User: An arginine sits in a loop between two helices at the binding site of this target, a DUF4406 domain-containing protein from an unclassified Flavobacterium. My starting binder is an antibody Fv, numbered sequentially along each chain.

Target: MPSKVYIIGSTNDAMSLHTQQRFLKAQKQLELLNLKVFNPLNSFLLYRESKEKAVRCNLHGLLDSNAVYVLKDAMTSGMKDQAELILAMKMNLLIMHEF

Starting Fv: VH: EVQLVESGGGLVQPGGSLRLSCAASGFTFSSYNMSWVRQAPGKGLEWVSVIYYFGDTYYADSVKGRFTISRHNSKNTLYLQMNSLRAEDTAVYYCARLDGSPIVWGQGTTVTVSS VL: DIVMTQSPSFLSASVGDRVTITCRASQGVNKYRLAWYQQKPGKAPKLLIYAADELQSGVPSRFSGSGSGTEFTLTISSLQPEDFATYYCQQEGSGSTLTFGQGTKLEIK

Expert: The structures here are models, so every effect on binding is a prediction. That arginine is the target's R48. Each variant is compared with the incumbent, the best design so far.

User: What do VH D56Y in CDR-H2 and VL Y50R in the framework do?

Expert: The pair is computed to be favorable and becomes the incumbent. VH Y56 gives up a salt bridge to target K28 but still rests on L24. VL R50 keeps touching Y47 and trades K53 contact for a hydrogen bond to the L46 backbone. Either mutation could be responsible.

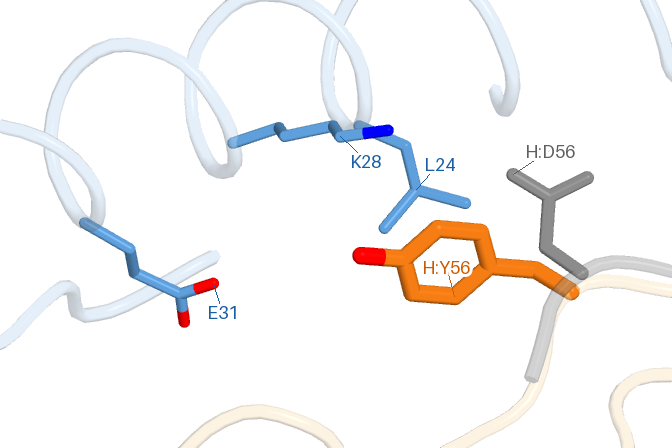
VH D56Y beside target L24, K28 and E31, with the old side chain gray, the new orange and the target blue. Only one of the repeated predictions is pictured each time, with dashes for its possible hydrogen bonds; the text counts only contacts that most of the models share.

User: And VH F54L with VL Y32I and G95S?

Expert: They come out far behind in the prediction, with no reliable placement. VH F54 covered target L17, Q20 and L24, and VL Y32 covered R56, C57 and H60. Smaller, branched side chains may fill these surfaces poorly.

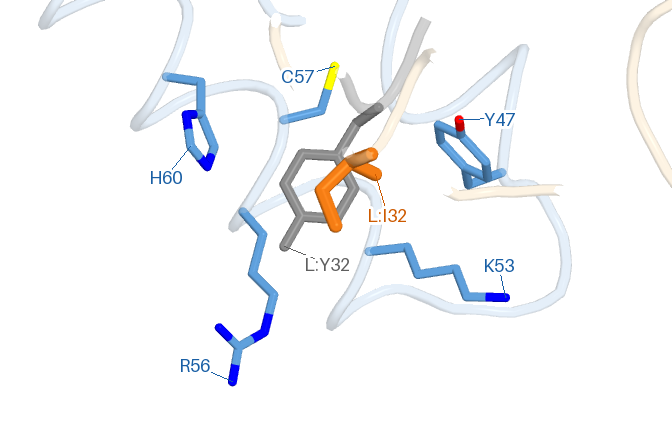
VL Y32I with target Y47, K53, R56, C57 and H60.

User: What about VH S31Q and L98A with VL E54W?

Expert: The calculation rates them about even. VL W54 swaps a salt bridge to target K53 for packing on Y47, E49 and K53. VH Q31 retains its backbone bond to R48, but VH G100 loses those to L45 and L46. Gains and losses may cancel.

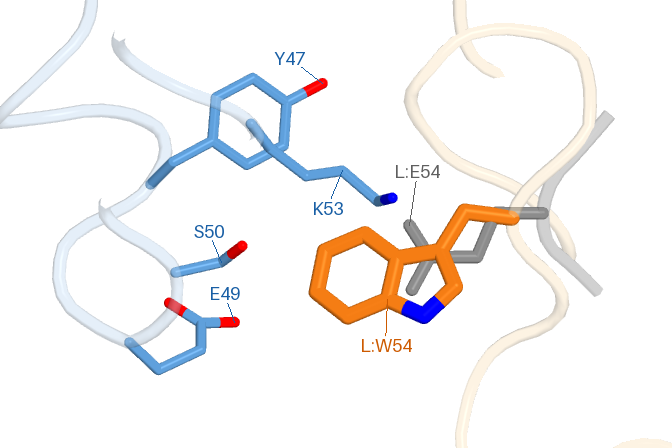
VL E54W near target Y47, E49 and K53.

User: VH Y53S with VL R50A and A51W?

Expert: This variant is disfavored by the calculation. Hydrogen bonds to the target's M15 and L46 backbones go with the tyrosine and arginine, and VH D99 loses its R48 salt bridge. New packing by VL W51 on L45, L46, E49 and K53 apparently cannot compensate.

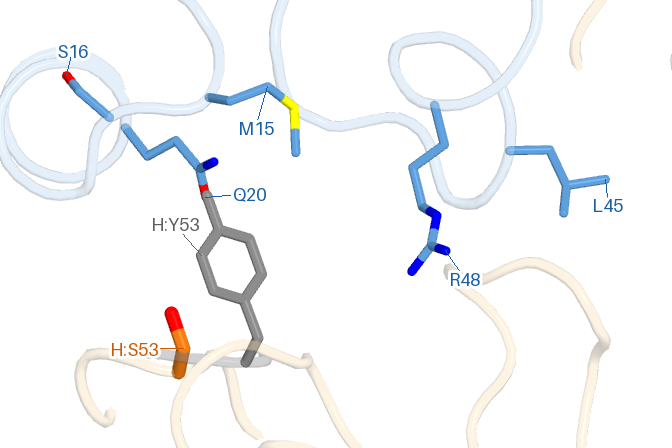
VH Y53S near target M15, L45 and R48.

User: How does VH G100D fare in CDR-H3?

Expert: It is computed to be unfavorable. Glycine bonded backbone to backbone with target L45 and L46. Aspartate touches R48 instead and approaches E49, so lost bonds and charge repulsion probably both matter.

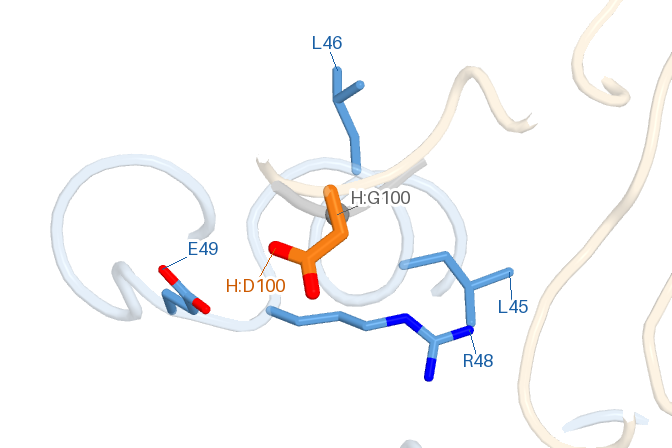
VH G100D with target L45, L46, R48 and E49.

User: And VL E92I in CDR-L3?

Expert: It comes out behind in the prediction. Isoleucine packs on target L46, which glutamate only grazed, but VH G100 loses its backbone bonds. The added hydrophobic contact may displace the loop.

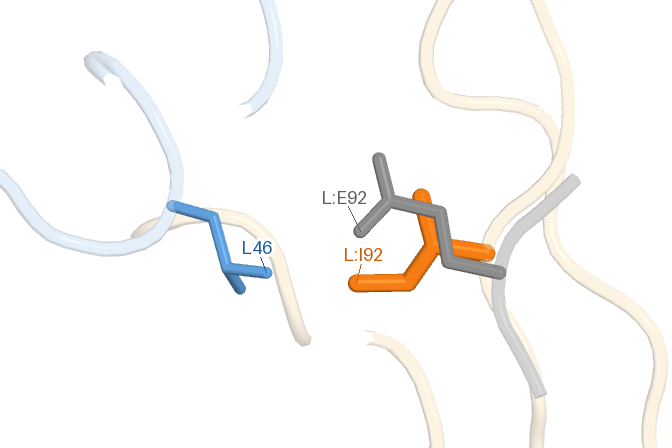
VL E92I beside target L46.

User: What happens with VH N33W and VL R33N?

Expert: The calculation strongly disfavors them. VL N33 loses arginine's hydrogen bond to target S43 and most of its packing. VH W33 reaches N42 and L45 while VH Y52 loses L45, suggesting crowding.

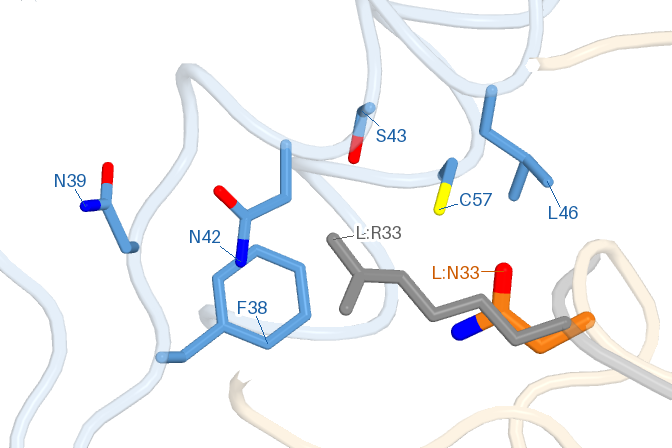
VL R33N near target F38, S43 and C57.

User: VH D99E, in CDR-H3?

Expert: This mutation is favored by the calculation and joins the incumbent. Glutamate keeps the salt bridge to target R48 and also packs on L45, plausibly thanks to its extra methylene. Elsewhere, VL R50 pairs with E49 and VL Y32 reaches K53.

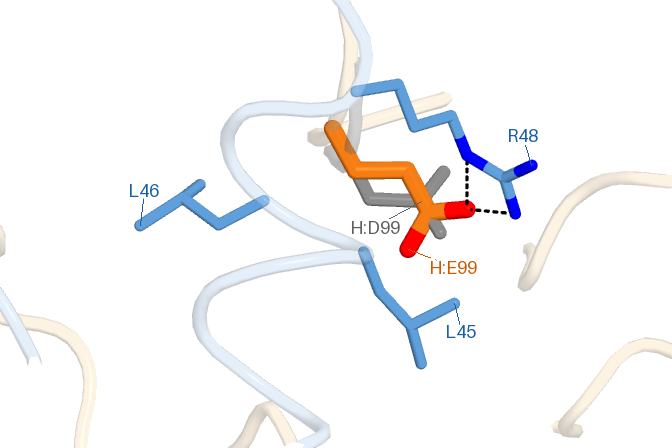
VH D99E with target L45, L46 and R48.

User: What about VH Y56D and I103D with VL N30D?

Expert: They are computed to be unfavorable, and the Fv docks differently. VH D56 leaves target L24 and K28 for R48, VL D30 loses C57 and H60, and VH 103 still makes no lasting contact. The shifted pose obscures individual effects.

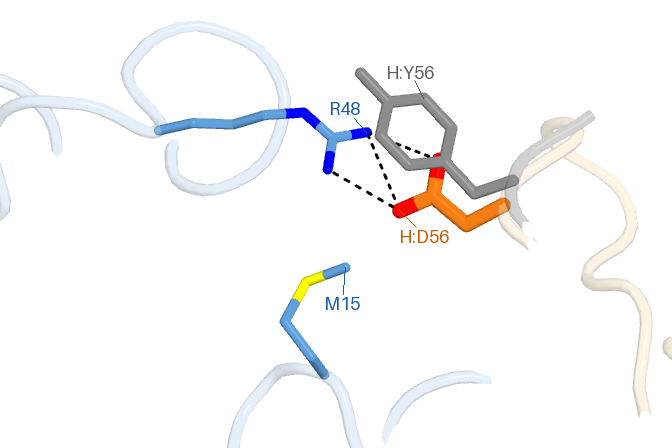
VH Y56D near target M15 and R48, with the old binder laid onto the new pose.

User: VH Y56H and S101I with VL G95S?

Expert: The prediction puts them far behind. VH H56 preserves tyrosine's packing, and VL S95 gains hydrogen bonds to target Q27 and E31. However, VH I101 moves from E49 to L46, and the E99 bridge to R48 and G100 bond to L46 vanish, implicating a disturbed CDR-H3.

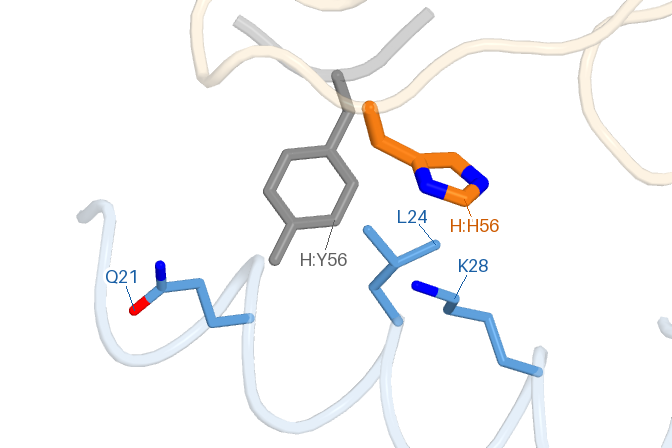
VH Y56H with target Q21, L24 and K28.

User: And VL K31N in CDR-L1?

Expert: The computed result is essentially unchanged. Asparagine rests against target H60, which lysine only brushed, so this contact seems to matter little.

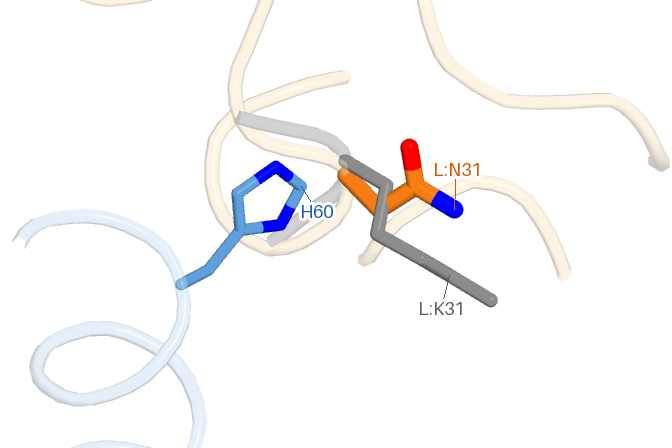
VL K31N beside target H60.

User: VH Y32F with VL R33L?

Expert: They come out level in the prediction. VH F32 still packs on target R48. VL L33 keeps C57 but loses F38 and the S43 hydrogen bond, so neither the tyrosine hydroxyl nor the arginine charge looks essential.

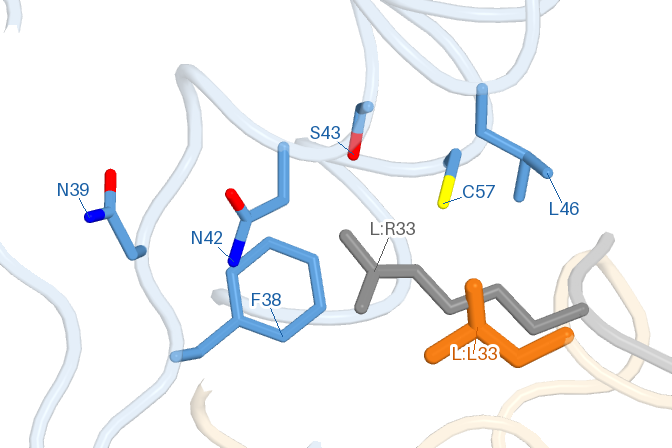
VL R33L near target F38, S43 and C57.

User: How about VL N30D and G95Y?

Expert: The calculation has no real preference. VL Y95 adds packing on target L24, Q27 and E31 and a hydrogen bond to E31. VL D30 loses the bond to the C57 backbone, possibly because aspartate lacks asparagine's donor, which may offset the gain.

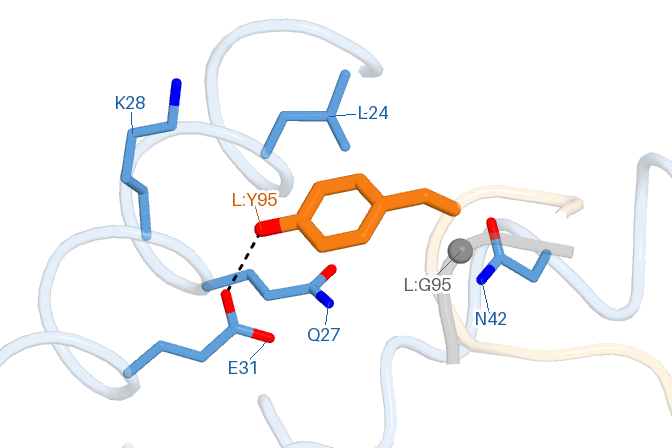
VL G95Y near target L24, Q27 and E31.

User: VH S31Y, Y32T and Y56F?

Expert: This set is disfavored by the calculation. VH Y31 and F56 preserve the old contacts, but T32 hardly reaches target R48, and VH E99 loses L45. Losing the ring against R48 is a plausible cause, though untested alone.

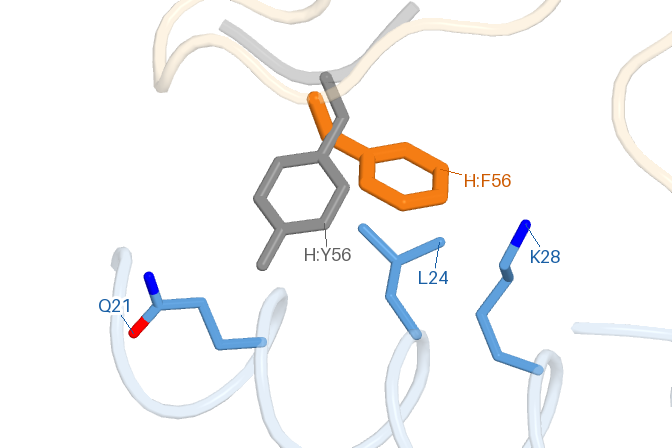
VH Y56F with target Q21, L24 and K28.

User: And VH N33D in CDR-H1?

Expert: It is computed to be strongly unfavorable, leaving no dependable pose. Asparagine only skimmed target L45 and R48, so its contacts do not explain this. A poorly solvated charge is one possibility.

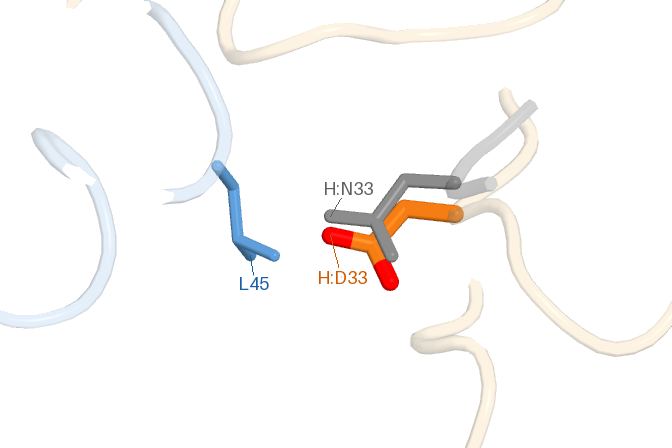
VH N33D beside target L45.

User: VH S101K with VL Y32M and G95S?

Expert: They come out ahead in the prediction and form the new incumbent. VH K101 stays against target E49, now with a complementary charge. Flexible VL M32 keeps tyrosine's contacts and adds packing on Y47, while VL S95 hydrogen-bonds to Q27. G95S also appears in variants that fall far behind, so the combination gets the credit.

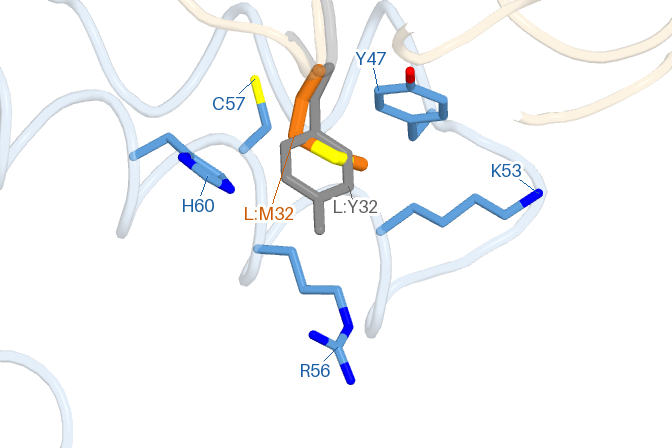
VL Y32M with target Y47, K53, R56, C57 and H60.

User: What does VL S94A do in CDR-L3?

Expert: It is computed to be neutral. Serine's hydrogen bonds to target N42 and the V37 backbone disappear, suggesting that they contribute little.

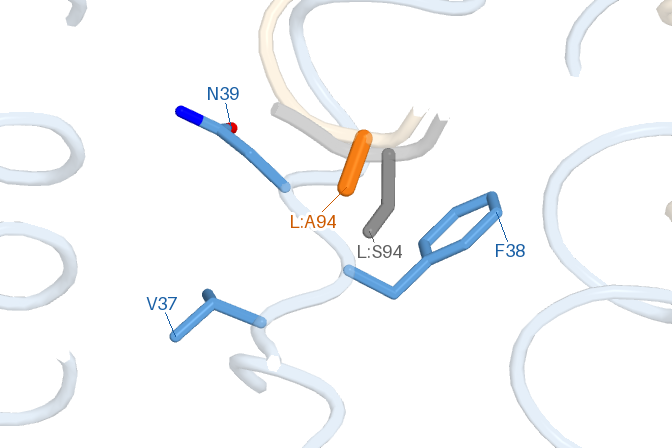
VL S94A near target V37, F38 and N39.

User: And VL E54D in CDR-L2?

Expert: The prediction is a near tie. The shorter acid still forms the salt bridge to target K53.

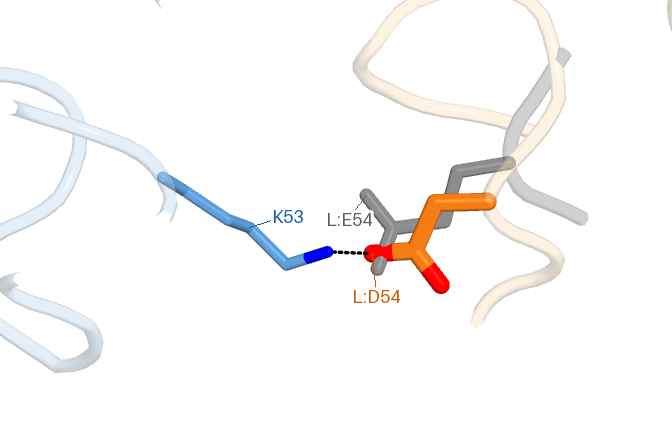
VL E54D beside target K53.

User: Which design is best overall?

Expert: The incumbent carrying VH D56Y, D99E and S101K with VL Y32M, Y50R and G95S. It comes out far ahead of the start in the prediction, with a confidently modeled interface.

Final Fv: VH: EVQLVESGGGLVQPGGSLRLSCAASGFTFSSYNMSWVRQAPGKGLEWVSVIYYFGYTYYADSVKGRFTISRHNSKNTLYLQMNSLRAEDTAVYYCARLEGKPIVWGQGTTVTVSS VL: DIVMTQSPSFLSASVGDRVTITCRASQGVNKMRLAWYQQKPGKAPKLLIRAADELQSGVPSRFSGSGSGTEFTLTISSLQPEDFATYYCQQEGSSSTLTFGQGTKLEIK

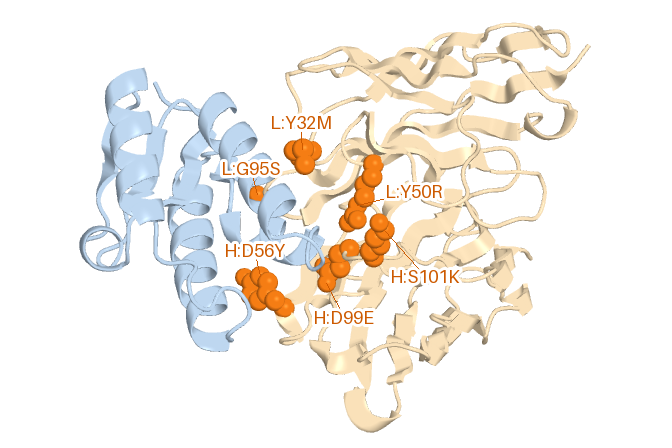
The final complex, with the target pale blue, the binder pale orange and the mutated side chains as orange spheres.

User: What does this target want from a binder?

Expert: The predictions favor a close fit along the target's L45 to E49 stretch: glutamate at VH 99 and an aromatic at VH 32 against R48, with glycine at VH 100 meeting the backbone. The best design also faces E49 with positive side chains at VH 101 and VL 50.

On the flanks, the favored designs keep aromatics at VH 52, 53, 54 and 56 against target L45, M15, L17 and L24, and methionine or tyrosine at VL 32 across K53, R56, C57 and H60. VL 31, 54 and 94 appear more tolerant.

The calculation argues against aspartate at VH 33 or 100 and isoleucine at VL 92, and, less certainly, against bulk at VH 33 or shrinking the CDR-H2 aromatics.